Mutations in a minibinder against a Campylobacter hominis nucleotidyltransferase domain protein

The target was a nucleotidyltransferase domain protein from Campylobacter hominis.

Target sequence: MDNVILPKNTQKELIDIIVKFNPKEIWIFGSFAKGEAKFSSDIDLFIVQKKNCIISHKAVILLRKELNEFGKKYGLEIDVFYDTKKGIKNKILHNDEFYISVFSNAAKIYDTKSSSLSEILKQNSFFHKIWLKFYNFFKTLKEKICKT

Starting binder sequence: MRIVFFRSAREAYRVYKRYRRRFPDAALFSFRGFYVVVFGSRDYTEEELDDYLYYVRQRSGDGFYEVVVDD

Backbone model:
């Protein structure tokens, strides 16, 4: 099930623009996903590329132009980050602080398939809580060892 | 055209957000374990990026690695 983070018609328009470029998934992260957005806030998008699909430079330029026009229409600025599903999973598994930060509160707004990264990340607050418990536990142990 | 390679996603994102207002066609994406910010509209291929990365990978310094490409 995909989330509604922006006004329903606005979010649909945004998705319609991006799906022309054949993404696997679209995620909102940052202030809008956290419910902390202000008038001047950027919409932070993470576009998950399909496996074995390379975003051509022409496609990136055209998408940027359409997103800029959308942003002018609504008085918003749109930031876009691209990665594959494999790349995202690899970064999270290797404790990349940026990717963990992005996906800790990210909301998926589009998916081409039912099986997805979102099923793993919907459970991410559970696994994140478990991971934080392990992290804090080992951090505490390391601090005691260093002091002795 | 400038193609900038970062080892840090956070630094790549920071640079992208900092300059995208001046360069509205800027793009940010991951490639082969690096994070790439492109400023410019010249077309490029996966092979070109791999060629640039061959030299970028041989550097051990901090920060980012910039490639200036003629239009």
């Amino acid at each position: 099930m995909d989330n509604v983070i922006l006004p329903k018609n606005t979010q649909k328009e945004l998705i319609d623009i991006i799906v022309k470029f054949n993404p696997k998934e679209i995620w909102i992260f940052g202030s809008f996903a956290k419910g902390e957005a202000k008038f001047s806030s950027d919409i932070d998008l993470f576009i998950v590329q399909k496996k074995n699909c390379i975003i051509s430079h022409k496609a990136v330029i055209l998408l940027r132009k359409e997103l800029n026009e959308f942003g002018k229409k609504y008085g918003l600025e749109i930031d876009v980050f691209y990665d594959t599903k494999k790349g995202i999973k690899n970064k999270i598994l290797h404790n990349d602080e940026f990717y963990i930060s992005v996906f800790s509160n990210a909301a998926k707004i589009y998916d081409t398939k039912s099986s997805s990264l979102s099923e793993i990340l919907k459970q991410n607050s559970f696994f994140h809580k478990i991971w934080l418990k392990f992290y804090n536990f080992f951090k505490t142990l390391k601090e005691k060892i260093c002091k002795t | 055209m400038r193609i900038v390679f970062f080892r840090s996603a956070r630094e790549a994102y920071r640079v992208y957000k900092r300059y995208r207002r001046r360069f509205p066609d800027a793009a940010l994406f991951s490639f082969r374990g690096f994070y790439v910010v492109v400023f410019g509209s010249r077309d490029y291929t996966e092979e070109e990026l791999d060629d640039y990365l061959y030299y970028v990978r041989q550097r051990s310094g901090d920060g980012f690695y910039e490639v200036v490409v003629d239009d």

All structures and binding outcomes described here were computed, and none was measured.

(1) The first mutant changed Y to W at position 13, in the binder's first helix. Y13 had no assignable contacts, because the starting design could not be placed reliably on the target. Predicted binding was far stronger, and this became the best design so far. W13 lay against target F29, D44, D79, V80, F81 and F98. The larger indole ring probably covered this partly aromatic patch well enough to anchor the helix.

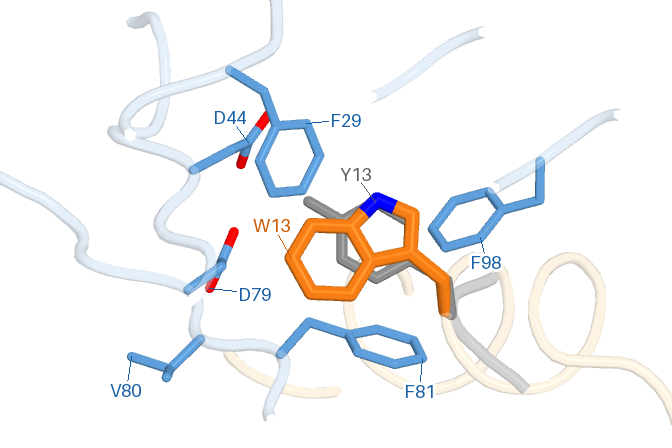
Y to W at position 13, with the old side chain in gray, the new one in orange and target F29, D44, D79, V80, F81 and F98 in blue. These views use one predicted model apiece and draw its polar contacts as dashes; the text follows the consensus of the predictions, so the two can differ.

(2) S was changed to Q at position 30, in the binder's second strand, where the serine only grazed target Y82 and D83. The mutant scored far above the best design so far and replaced it. Q30 hydrogen-bonded to D83 and to the backbone of Y82, suggesting that its longer side chain reached polar partners that serine could not.

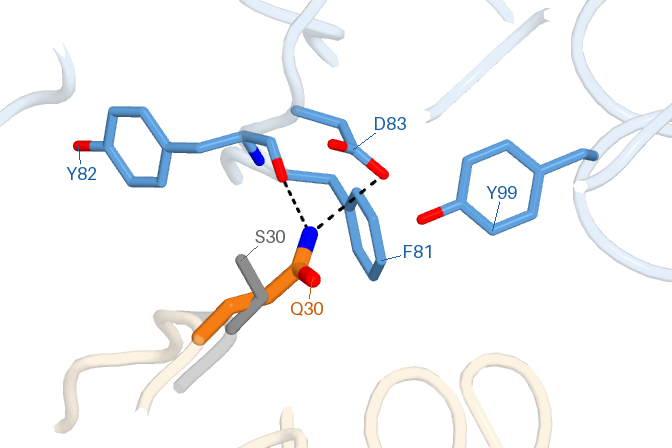
S to Q at position 30, with target F81, Y82, D83 and Y99.

(3) This mutant combined Y to D at position 16, Q to N at 30 and Y to E at 44. In the first helix, Y16 had packed on target D79 and hydrogen-bonded to R64 and the V80 backbone. Q30 had bonded to Y82 and D83, while the loop residue Y44 lay on target H57 and I61, its backbone bonded to H57. Predicted binding was weaker, and the mutations were dropped. D16 sat near the like-charged target D79, N30 and E44 made only faint contact, and binder R20 and R21 lost salt bridges to target E77 and D42. Repulsion and shorter reach were plausible causes, but could not be separated.

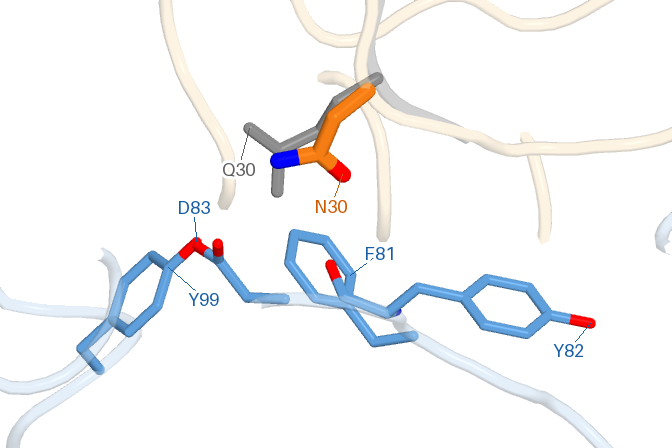
Q to N at position 30, with target F81, Y82, D83 and Y99.

(4) E was changed to A at position 46, in the second helix, where the glutamate formed a salt bridge with target K147. The mutant scored about level with the best design so far and was not kept. A46 merely brushed target H57, so the lost ion pair apparently contributed little.

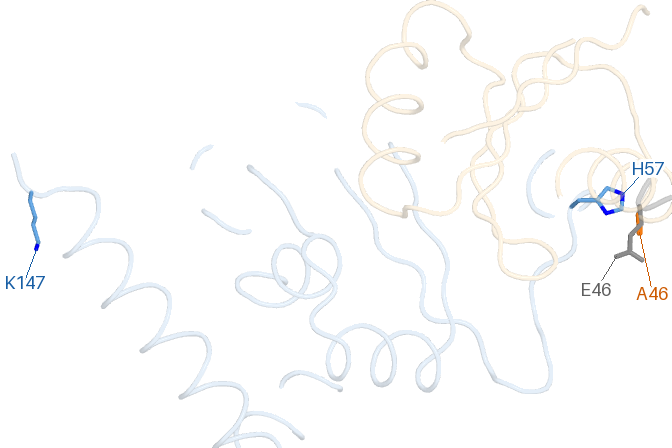
E to A at position 46, with target H57 and K147.

(5) The next mutation was R to G at position 10, a first-helix residue that lay against target E97 and formed a salt bridge with it. Predicted binding was essentially unchanged, and R10 stayed. G10 had only marginal contact with target F98. This salt bridge also seemed dispensable, perhaps because water competes well for such charges.

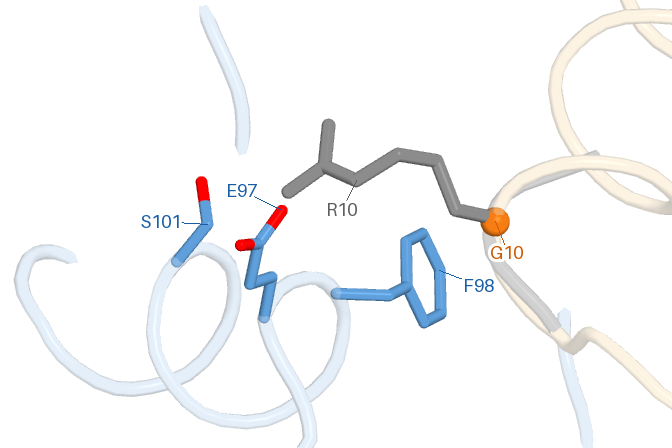
R to G at position 10, with target E97, F98 and S101.

(6) A was changed to L at position 9, where the alanine of the first helix nestled against target F81, F98 and Y99. By the model, the mutant was far less likely to bind, and it was discarded. L9 touched the same aromatic residues, but contacts shifted along the helix, and binder Y16 lost its hydrogen bond to the target V80 backbone. Leucine was probably too bulky for this space and displaced the helix.

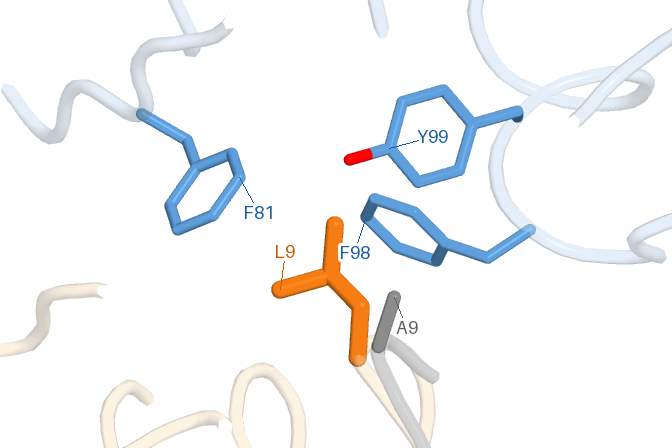
A to L at position 9, with target F81, F98 and Y99.

(7) This mutant carried D to V at position 25, Q to L at 30 and Y to W at 44. The loop residue D25 had been just within reach of target R64 and N68, Q30 had bonded to Y82 and D83, and Y44 had engaged H57 and I61. It scored below the best design so far and was set aside. V25 had no consistent partner, L30 rested on D83 without hydrogen bonds, and W44 retained only I61. Binder Y16 and R21 also lost bonds to the target backbone. Leucine's inability to replace the amide may have contributed, although no single mutation could be blamed.

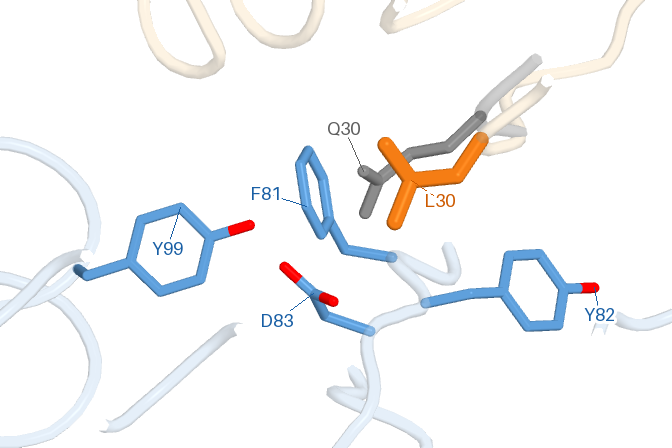
Q to L at position 30, with target F81, Y82, D83 and Y99.

(8) R was changed to M at position 10, the salt-bridge partner of target E97. The model found the mutant about as likely to bind, and it was not adopted. M10 packed against target E97 and F98. Taken with the glycine result, this suggested that neither charge nor bulk mattered much here.

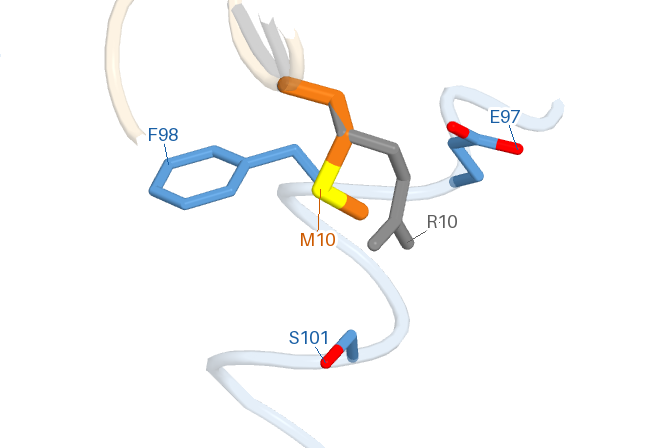
R to M at position 10, with target E97, F98 and S101.

(9) Y to F at position 16 was combined with L to Y at 28 and Q to S at 30. Y16 had contacted target R64, D79 and V80, L28 in the second strand had leaned on F81, and Q30 had bonded to Y82 and D83. Predicted binding was far weaker, so none was retained. The binder no longer had a dependable placement. Serine at 30 reversed an earlier large gain and was a likely contributor, but the missing hydroxyl at 16 or the added bulk at 28 may also have mattered.

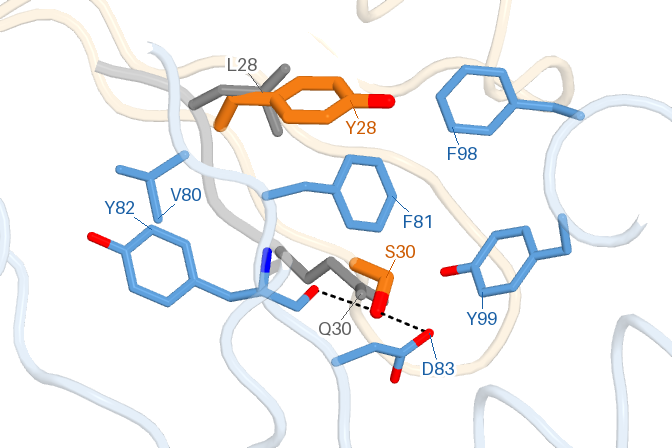
Q to S at position 30 and L to Y at 28, with target V80, F81, Y82, D83, F98 and Y99.

(10) T was changed to E at position 45, a loop site that scarcely reached target H57. The mutant scored much the same as the best design so far, which stood. E45 gained a salt bridge with target K58, but this pairing, presumably exposed to water, brought no evident benefit.

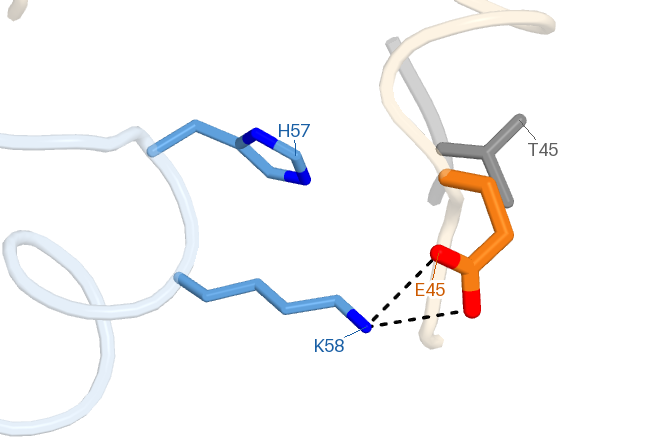
T to E at position 45, with target H57 and K58.

(11) The mutations were R to Y at position 20, R to H at 21 and Q to S at 30. In the first helix, R20 had formed salt bridges with target E77 and D79 while lying against the like-charged R64. R21 had paired with target D42, packed on E77 and bonded to the S40 backbone, and Q30 had held Y82 and D83. The mutant scored far below the best design so far and was rejected. No reliable complex was modelled. Removing positive charge opposite an acidic surface was plausibly costly, but the return to S30 confounded that reading.

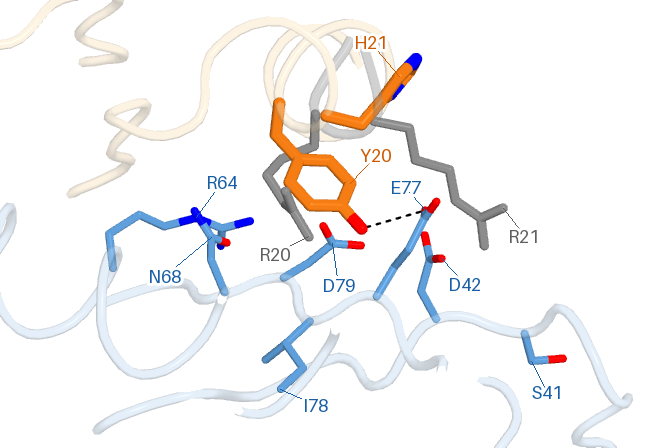
R to Y at position 20 and R to H at 21, with target S41, D42, R64, N68, E77, I78 and D79.

(12) D was changed to Q at position 25, where the aspartate skimmed target R64 and N68. Predicted binding hardly moved, and D25 was kept. Q25 only brushed target R64, K65 and N68, and binder F29 lost its packing on target V60. The loop side chain seemed too loosely engaged for its charge to matter.

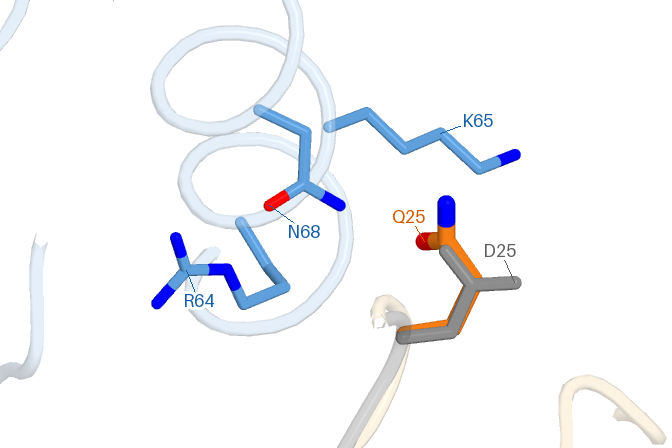
D to Q at position 25, with target R64, K65 and N68.

(13) This mutant combined A to V at position 27, S to G at 60 and F to G at 64. A27, in the second strand, had just reached target V60, while the binder's loop residues S60 and F64 had no lasting target contact. By the model it was more likely to bind, and it became the best design so far, with all three mutations. V27 packed against V60, I61 and R64 on a target helix, and binder K17 gained packing on target D79. Neither glycine engaged the target. Fuller nonpolar packing by valine was a reasonable explanation, although indirect effects of the glycines were not excluded.

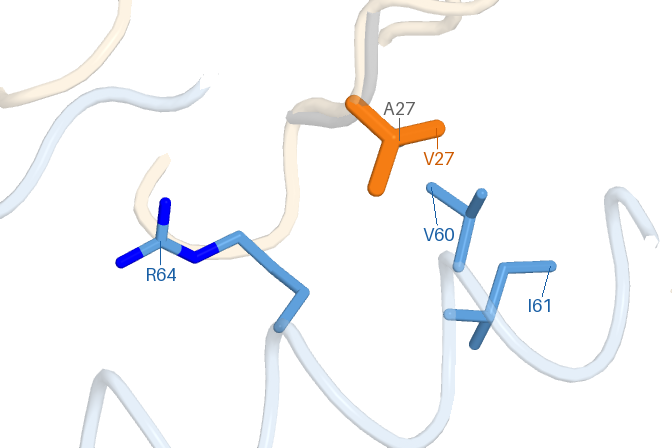
A to V at position 27, with target V60, I61 and R64.

(14) K to E at position 17 was made together with P to Q at 24 and F to Y at 31. K17, in the first helix, had formed salt bridges with target D42, D44 and D79. The loop backbone at P24 had bonded to target N68, and F31 in the second strand had grazed K147. Predicted binding fell far below that of the best design so far, and the mutant was abandoned. Its position on the target was unresolved. A glutamate facing clustered aspartates would be expected to repel them, though the other mutations may have shared the cost.

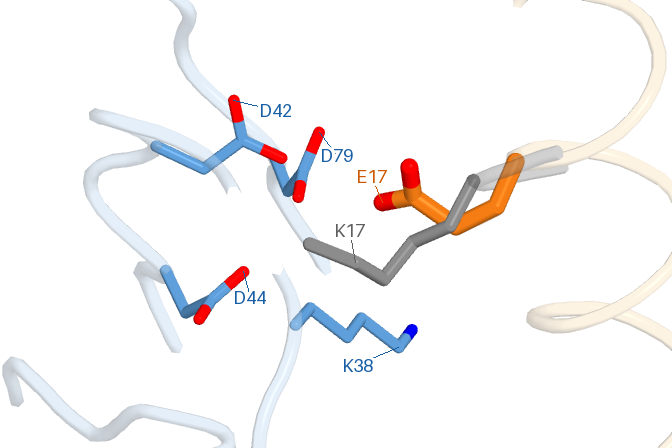
K to E at position 17, with target K38, D42, D44 and D79.

(15) The next mutant carried W to Y at position 13, R to Y at 20 and V to F at 27. W13 had covered the target patch around F29, F81 and F98, R20 had paired with E77 and D79, and V27 had rested on V60, I61 and R64. It scored far below the best design so far and went no further. Like the starting design, which also had Y13, it lacked a reliable binding mode. Loss of the indole was a likely cause, possibly compounded by lost charge at 20 and crowding at 27.

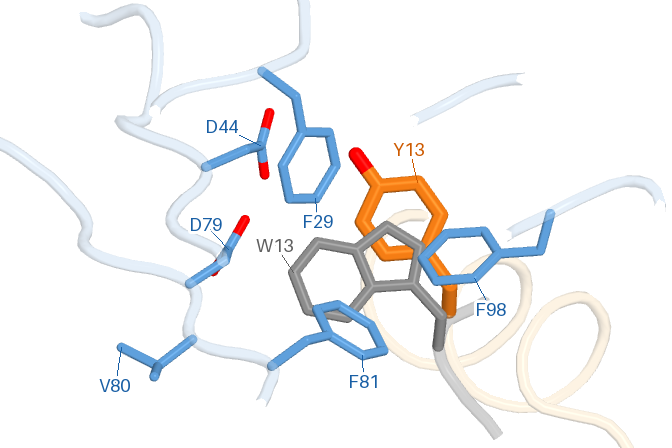
W to Y at position 13, with target F29, D44, D79, V80, F81 and F98.

(16) Y was changed to F at position 35, in the third strand, where the tyrosine packed on target F81 and hydrogen-bonded to K91 and Y99. Predicted binding was comparable, and Y35 remained. F35 lay against F81 and K91, while binder Q30 picked up a hydrogen bond to Y99. The hydroxyl appeared unnecessary, perhaps because Q30 partly compensated.

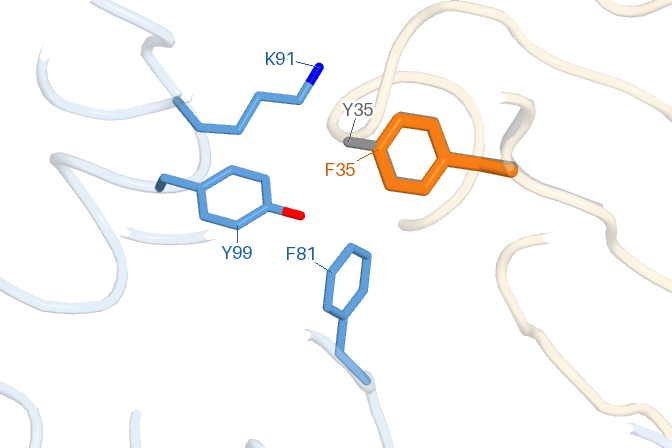
Y to F at position 35, with target F81, K91 and Y99.

(17) Y was changed to R at position 44, where the ring lay on target H57 and I61 and the backbone bonded to H57. The mutant was less likely to bind, by the model, and was not carried forward. R44 preserved the H57 contacts but lost I61. Tyrosine probably suited this site by spanning both residues, which none of its replacements did.

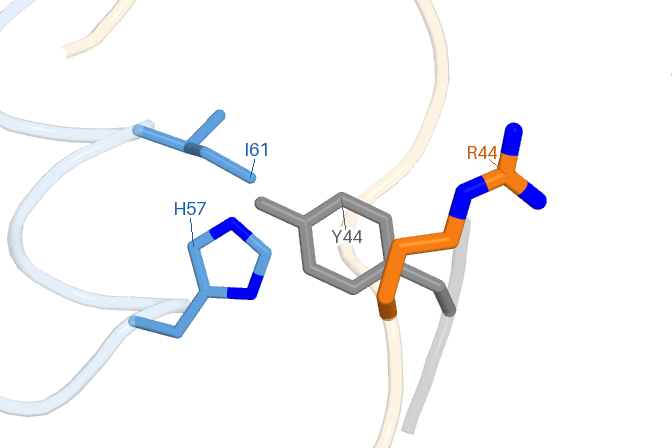
Y to R at position 44, with target H57 and I61.

(18) L was changed to V at position 28, which packed on target F81. The mutant scored on a par with the best design so far, and L28 was retained. V28 still reached F81, although binder A9 lost contact with that ring. A smaller aliphatic side chain seemed sufficient.

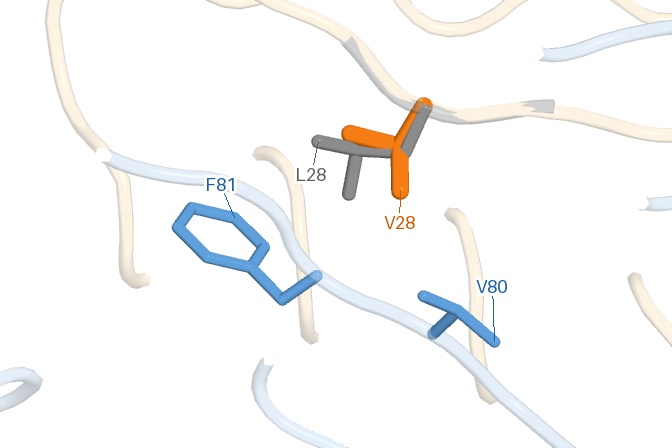
L to V at position 28, with target V80 and F81.

The best design overall was mutant 13, carrying W13, V27, Q30, G60 and G64. It scored far above the starting design and had a confidently predicted interface.

Final binder sequence: MRIVFFRSAREAWRVYKRYRRRFPDAVLFQFRGFYVVVFGSRDYTEEELDDYLYYVRQRGGDGGYEVVVDD

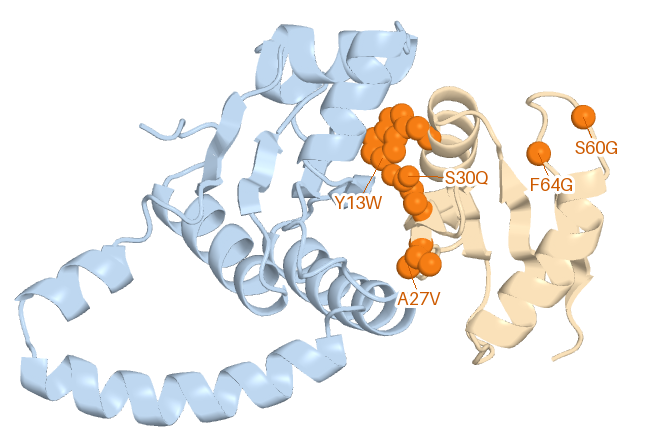
The final complex, with the target in pale blue, the binder in pale orange and side chains that differ from the start as orange spheres.

The predictions favored a binder with tryptophan at position 13, over the target patch around F29, F81 and F98, and glutamine at 30, reaching target D83 and the Y82 backbone. They also favored a small residue at 9 and a tyrosine at 44 spanning target H57 and I61. Less certainly, because these sites changed only in combination, they favored valine at 27 against target V60 and I61, a hydrogen-bonding tyrosine at 16, and positive side chains at 17, 20 and 21 facing target D42, D44, E77 and D79. Binder position 28 accepted leucine or valine, and 35 accepted tyrosine or phenylalanine, while salt bridges from 10, 45 and 46 made little difference. The changes to avoid, by the model, were added bulk at 9, replacement of W13, Q30 or Y44, and probably negative charge opposite the target's acidic cluster.